Designing a minibinder for an Aquisalinus HEAT repeat protein

The target is a HEAT repeat domain-containing protein from Aquisalinus.

Target sequence: MLTDGWTKSEAEAILAGDNRTEMAQTLIAVTMSPPDLDWAQEICIRFARHEDDYLRGNAILGFGHIARVLGALDRKRVSPIVTAALSDPSPFVRSHAESACEDLAHFLGWPTRQAS

Starting binder, our first parent sequence: MSEEEEREALERYVERLARRIAEGLVEEGLIEEVDDPEVMKLLKRDIYNTGSSLIGTMGELDRELLGEFLKKLLFMYSKDAELLDRIVRRAMEE

This is the structural model for those sequences.
């Protein structure tokens, strides 16, 4: 379980595995304490397409957390992903996308929502 | 015990926990008042999103782990990790 004192290597090993619970906790941890933007952002972009909706939803919310903690994201790559997540078939992912949009607007000044 | 029952329990817990954390933040001088609408909105959202992620992946609300993650999100109010730990732990003790 990665809550504190972890390394990128430890996180990557868990995320490359198949333990859903450990992967979700790792995804939450790396986005709440991102060691650098490029690394954390790439993890979220990768997991935003995962077939497990809890992993996918946590990746989407993670963009909001990175925005809060680091104050930056690659808007060209991230904005379409979060916008598409607002229409995700999973209500968990849709709810997390709404939270991420609020964070992106508040911390980065991005437009609040594309459709509104 | 079902995920829906855990989620309903989480929904009832969110308001109480958010208020107790806000009370701790006021006590330490980190925010002006408990009923700051932006602070309360964000606290409730953070608790619910983190809590529902833990329920969805673990089948139950792990309160210790919830507290660990919430401390990280409170970093926006203070860089003093021990202070934030005390605030969160006290908020969760009841």
């Amino acid at each position: 379980m990665l809550t504190d004192g972890w390394t990128k290597s430890e996180a990557e090993a868990i995320l490359a595995g198949d333990n859903r619970t450990e992967m979700a906790q790792t995804l939450i941890a790396v986005t709440m304490s991102p060691p650098d933007l490029d690394w954390a952002q790439e993890i979220c972009i990768r997991f935003a397409r995962h077939e497990d909706d809890y992993l996918r939803g946590n990746a989407i919310l993670g963009f909001g957390h990175i925005a809060r903690v680091l104050g930056a994201l690659d808007r060209k790559r991230v904005s379409p992903i979060v916008t598409a997540a607002l229409s995700d078939p999973s209500p968990f992912v849709r709810s997390h996308a709404e939270s991420a949009c609020e964070d992106l607007a508040h911390f980065l000044g991005w437009p609040t929502r594309q459709a509104s | 015990m079902s995920e829906e029952e855990e989620r309903e329990a989480l929904e009832r817990y969110v308001e109480r926990l958010a208020r107790r954390i806000a009370e701790g933040l006021v006590e330490e001088g980190l925010i002006e008042e408990v009923d700051d609408p932006e602070v309360m909105k964000l606290l409730k959202r953070d608790i619910y999103n983190t809590g529902s992620s833990l329920i969805g992946t673990m089948g139950e609300l792990d309160r210790e782990l919830l507290g660990e993650f919430l401390k990280k999100l409170l970093f926006m109010y203070s860089k003093d990790a021990e202070l934030l730990d005390r605030i969160v732990r006290r908020a969760m003790e009841e």

All structures here are computed rather than measured, as is every verdict on whether a mutation helps, harms or preserves binding.

Variant 1. We begin with D46->Q, which is predicted to weaken binding severely. In the parent sequence, D46 on binder helix 2 forms a salt bridge with target R68. Glutamine is longer and neutral, and with it no reliable complex emerges, so the charge pair probably helps anchor the binder.

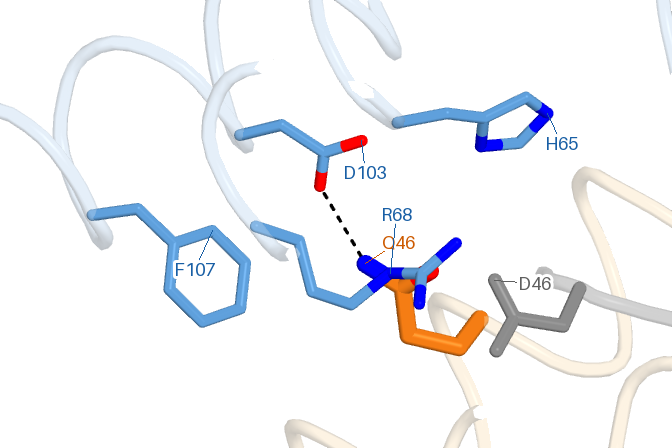
D46->Q near target H65, R68, D103 and F107, with the old side chain gray, the new one orange and target residues blue. These views use one predicted model apiece and draw its polar contacts as dashes; some don't hold up in repeat predictions, and the text doesn't count them.

Variant 2. L42->K + N49->S, both in helix 2, gives a far poorer predicted binder. Where leucine rested against target R68, lysine reaches target E102 and D103 but puts a positive charge beside that arginine, and binder R45 loses its bridge to D103. Serine keeps N49's hydrogen bond to target S99 but loses target H96. Crowded charges or the shorter side chain could be responsible.

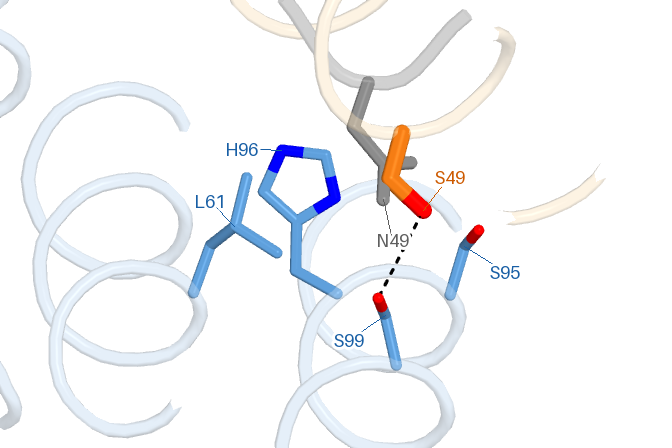
N49->S with target L61, S95, H96 and S99.

Variant 3. With K41->R + L73->I, the modelled interaction gets much weaker. Arginine preserves the salt bridge from helix 2 to target E102. On helix 3, isoleucine keeps target M32 but loses H65, and binder L42 and F69 also shed contacts. Its branching may disturb the packing, though neither mutation is tested alone.

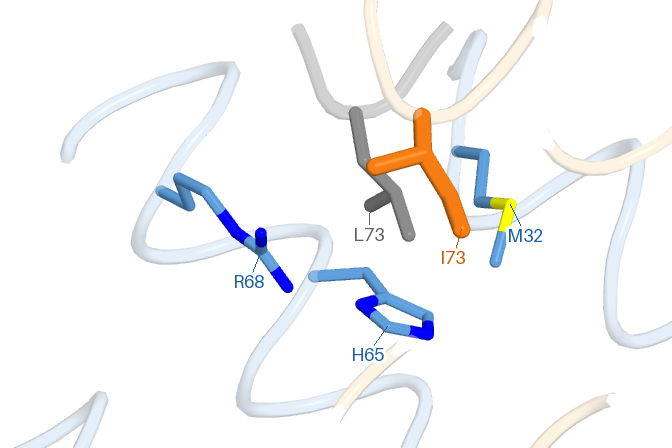
L73->I with target M32, H65 and R68.

Variant 4. S52->D is predicted to be tolerated, with little change either way. This helix 2 serine only grazes target Y54 and F92. Aspartate sits more closely against F92, while binder L65 loses target Q25. We keep the parent sequence.

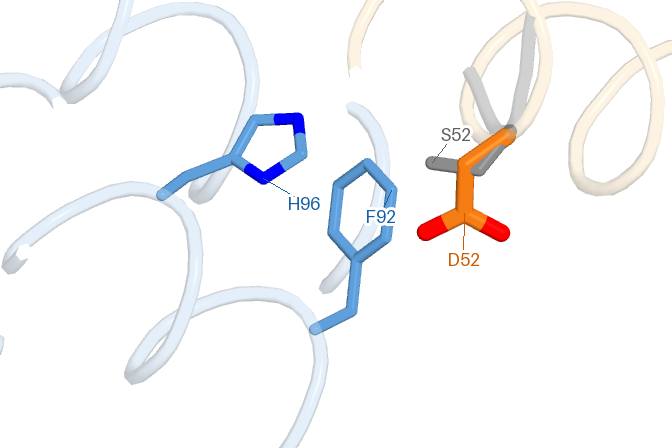
S52->D with target F92 and H96.

Variant 5. L65->M, in helix 3, is inferior by the score. Leucine lies against target Q25, whereas the more flexible methionine meets target M1, and binder K72 loses its hydrogen bond to the backbone of target T3. Leucine's shape may seat this helix better.

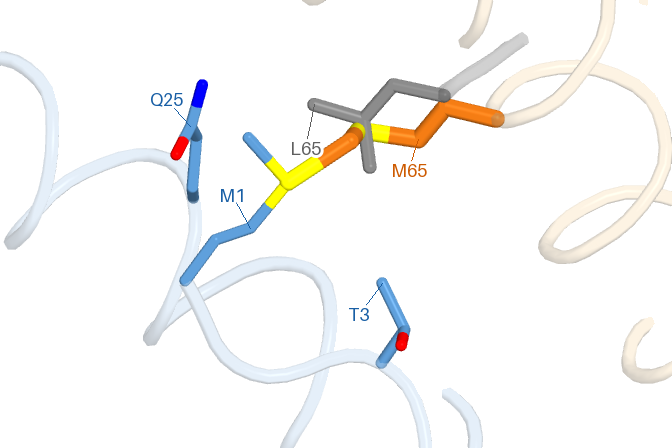
L65->M with target M1, T3 and Q25.

Variant 6. G56->L is predicted to weaken binding. The helix 2 glycine hydrogen-bonds through its backbone to target R20. Leucine gives that up for contact with target Y54 and F92, which suggests that having no side chain lets the backbone approach closely.

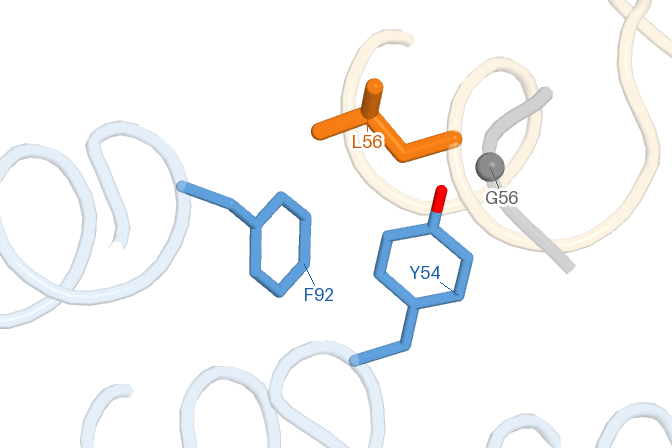
G56->L with target Y54 and F92.

Variant 7. T57->S + L73->F makes a poorer predicted binder. Serine keeps the helix 2 backbone bond to target T21 but, lacking threonine's methyl group, loses target A24 and Y54. Phenylalanine adds target R68 to leucine's contacts, yet binder L42 loses R68 and G56 loses its bond to target R20. The lost packing at 57 is one plausible cause.

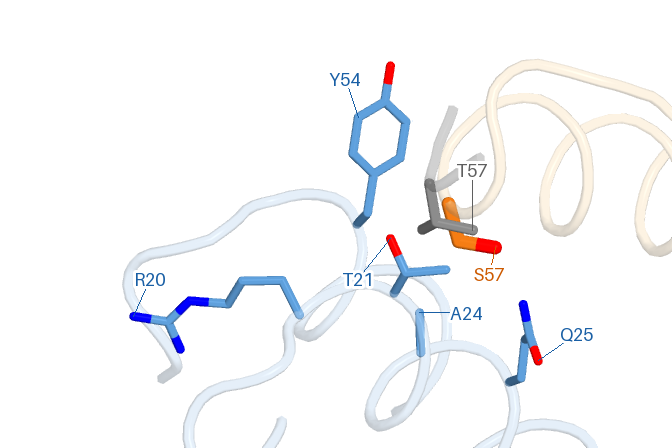
T57->S with target R20, T21, A24, Q25 and Y54.

Variant 8. For S53->W + G56->N, the predicted damage is large. Tryptophan trades serine's hydrogen bond to target N58 for contact with target Q25 and I28. Asparagine meets target Y54 but, like leucine before it, loses the backbone bond to R20. Binder T57 also gives up its own bond and its contacts with target A24 and Y54, so the added bulk seems to displace this end of helix 2.

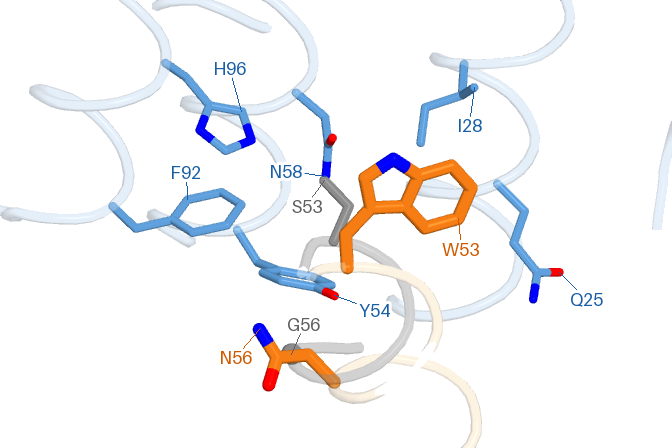
S53->W + G56->N with target Q25, I28, Y54, N58, F92 and H96.

Variant 9. K41->H is predicted to strengthen binding, and it enters the parent sequence. Lysine's salt bridge to target E102 becomes a hydrogen bond from histidine, and binder L73 gains packing and a backbone bond with target R68. A shorter, mostly neutral partner may sit better near binder R45, which also pairs with E102. The L73 gains also appear in variant 2, so they are no guarantee of improvement.

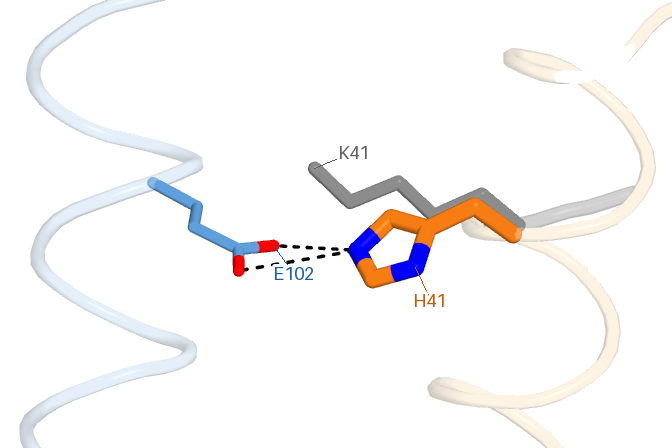
K41->H with target E102.

Variant 10. D46->N + L73->V is far inferior by the score. Asparagine has aspartate's shape without its charge, and the salt bridge to target R68 disappears. The shorter valine loses target H65 and only brushes M32 and R68. Either loss could matter, but the result agrees with variant 1 in pointing to an acid at 46.

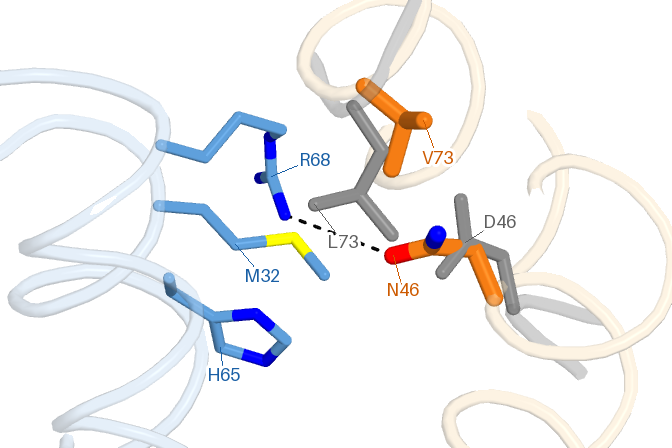
D46->N + L73->V with target M32, H65 and R68.

Variant 11. The modelled interaction gets weaker with T50->Y + M76->I. Threonine on helix 2 hardly reaches target M32, while tyrosine touches I28, M32, L61 and H65 and hydrogen-bonds to H65. However, isoleucine on helix 3 loses methionine's contact with target F107, binder L73 loses H65, and binder F69 loses target A29. The ring may be competing for space that helix 3 already uses, or methionine's reach may be missed.

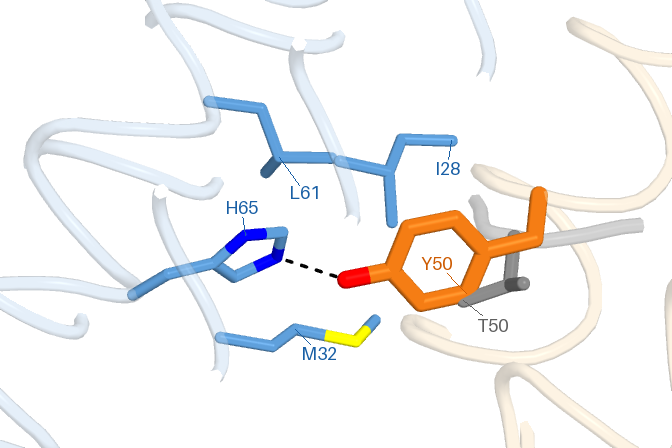
T50->Y with target I28, M32, L61 and H65.

Variant 12. R45->Y is predicted to be severely damaging. Despite lying near the positive target R68, this helix 2 arginine bridges to target E102 and D103, and both rests against S99 and bonds to its backbone. Tyrosine cannot supply the charge, and the binder finds no dependable placement.

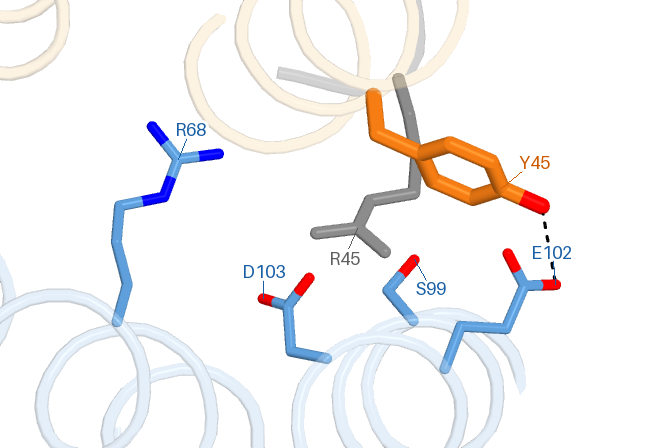
R45->Y with target R68, S99, E102 and D103.

Variant 13. L65->Y + F69->W yields a much poorer predicted binder. In the current parent sequence L65 touches target M1 and Q25, and tyrosine keeps only M1. Tryptophan retains phenylalanine's patch of target I28, A29 and M32 but exchanges T3 for M1. These modest shifts hardly explain so large a drop, though the bigger rings may fit poorly.

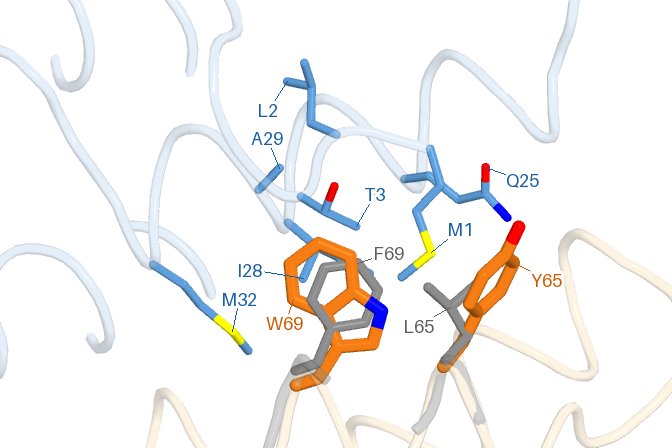
L65->Y + F69->W with target M1, L2, T3, Q25, I28, A29 and M32.

Variant 14. S52->R + M58->L is predicted to weaken binding sharply. Both helix 2 residues make only glancing contact in the parent sequence. Arginine now lies against target F92 and leucine against target T21, so the contacts leave the loss unexplained.

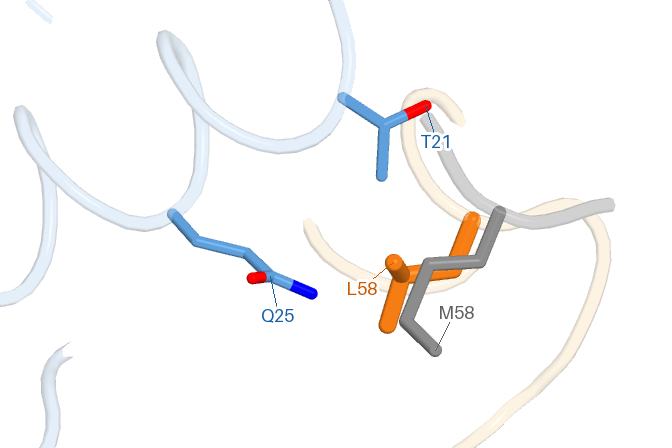
M58->L with target T21 and Q25.

Variant 15. R45->F is far inferior by the score. Phenylalanine can form neither arginine's salt bridges to target E102 and D103 nor its side-chain bond to S99, and again the complex cannot be modelled with confidence. Together with tyrosine, it suggests that an aromatic ring cannot replace a long, positive side chain here.

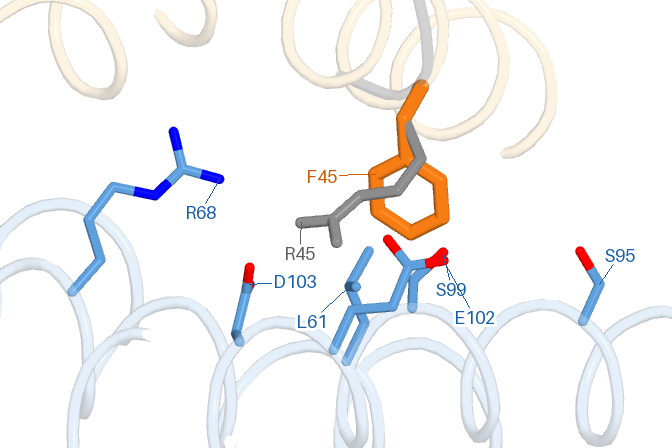
R45->F laid onto the parent sequence's pose, with target L61, R68, S95, S99, E102 and D103.

Variant 16. T57->I + F75->R is predicted to be advantageous, and both mutations join the parent sequence. Isoleucine keeps threonine's branched shape with more nonpolar surface, covering target T21 as well as A24 and Y54, while its backbone bond moves from T21 to R20. On helix 3, F75 has no lasting target contact, but arginine hydrogen-bonds to target S33. Binder S53 also gains a bond to target H96. Better packing and new polar contacts may both contribute, and we cannot divide the credit.

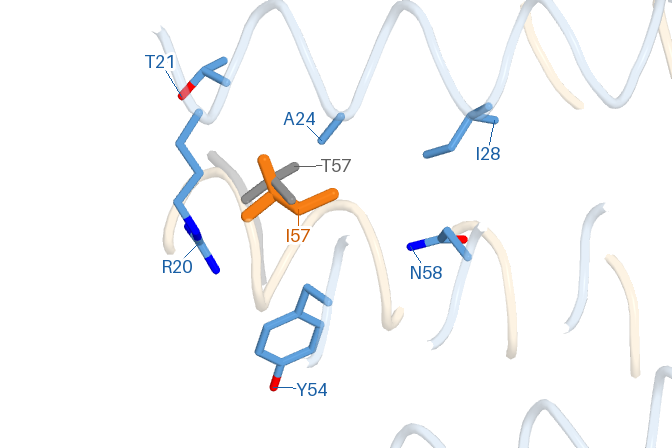
T57->I with target R20, T21, A24, I28, Y54 and N58.

Variant 17. E38->D leaves predicted binding essentially unchanged. This helix 2 glutamate only skims target H106, and the shorter aspartate makes no persistent contact, so that touch seems dispensable. The parent sequence stays.

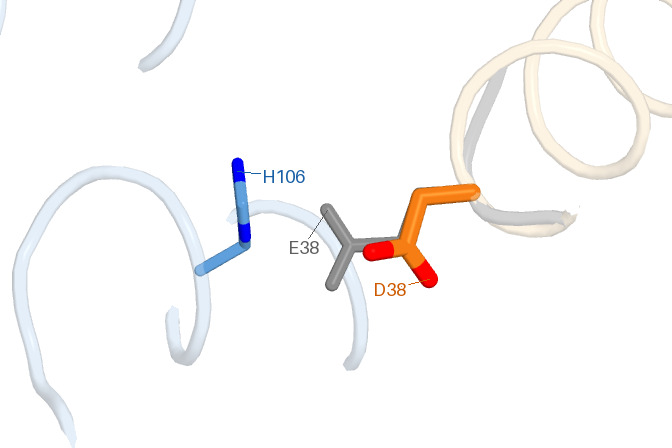
E38->D with target H106.

Variant 18. With R7->G + K72->R, the modelled interaction becomes far weaker. Glycine removes a hydrogen bond from helix 1 to target Y54 and may loosen that helix. On helix 3, arginine keeps lysine's salt bridge to target D4 and its contact with M32, but loses both packing and the backbone bond at T3. Binder F69 loses T3 too. Either site could account for the decline.

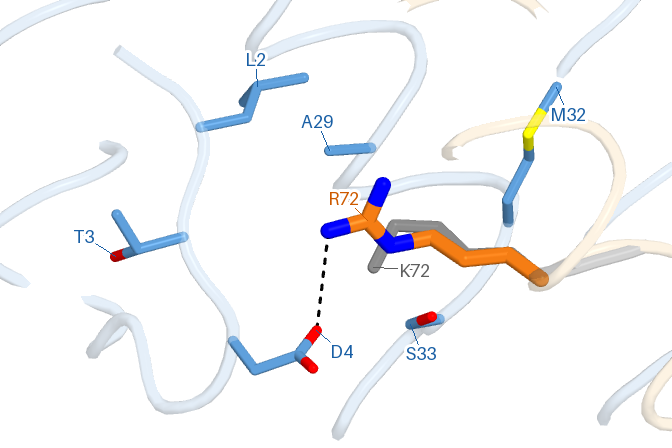
K72->R with target L2, T3, D4, A29, M32 and S33.

Variant 19. E38->T is a poorer predicted binder. Threonine, like glutamate, only skims target H106, so the contacts offer no explanation. Since aspartate is tolerated, the negative charge may matter.

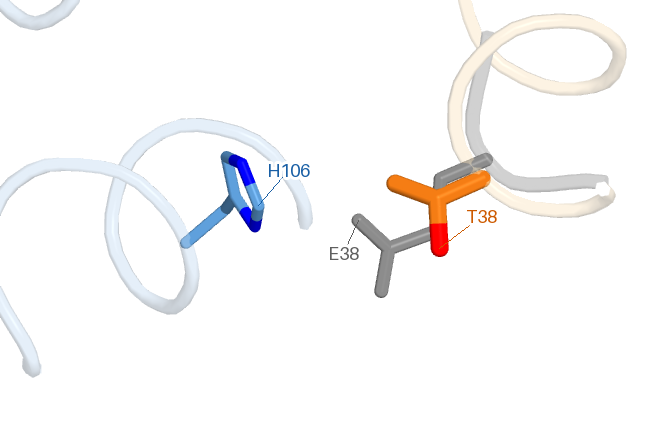
E38->T with target H106.

The best design overall is variant 16, carrying K41->H + T57->I + F75->R. It is a far better predicted binder than the start, and its interface is modelled with confidence.

Final sequence: MSEEEEREALERYVERLARRIAEGLVEEGLIEEVDDPEVMHLLKRDIYNTGSSLIGIMGELDRELLGEFLKKLLRMYSKDAELLDRIVRRAMEE

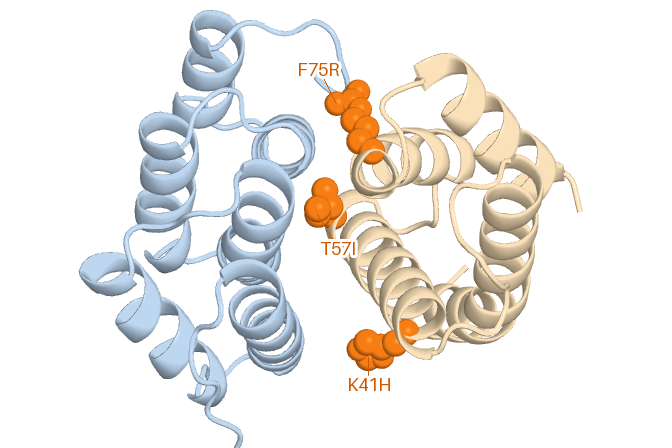
The final complex, with the target pale blue, the binder pale orange and the side chains that differ from the start as orange spheres.

So what does this target want? The predictions favor a charged anchor on binder helix 2: arginine at 45 for target E102 and D103, and aspartate at 46 for target R68. Beside them, histidine outperforms lysine at 41, and an acid is preferred at 38. The favored design keeps L42 against target R68, N49 bonded to S99, and a small serine at 53 bonded to N58 and H96. It follows these with glycine at 56 for the backbone approach to target R20 and a branched, nonpolar residue at 57 for T21, A24 and Y54.

On helix 3, the predictions favor keeping the nonpolar L65, F69, L73 and M76 across the target surface formed by Q25, I28, A29, M32, H65 and F107. Around that patch, binder K72 holds target T3 and D4, and binder R75 reaches S33, while E3 and R7 on helix 1 bond to target Y54. Many of these preferences rest on paired mutations and remain tentative.

The predictions argue against removing the charge at 45 or 46, adding bulk at 56, and exchanging the helix 3 packing residues even for similar ones. They also give little reason to add large rings simply for more contact, since those tried here tend to come at the cost of interactions the binder already has.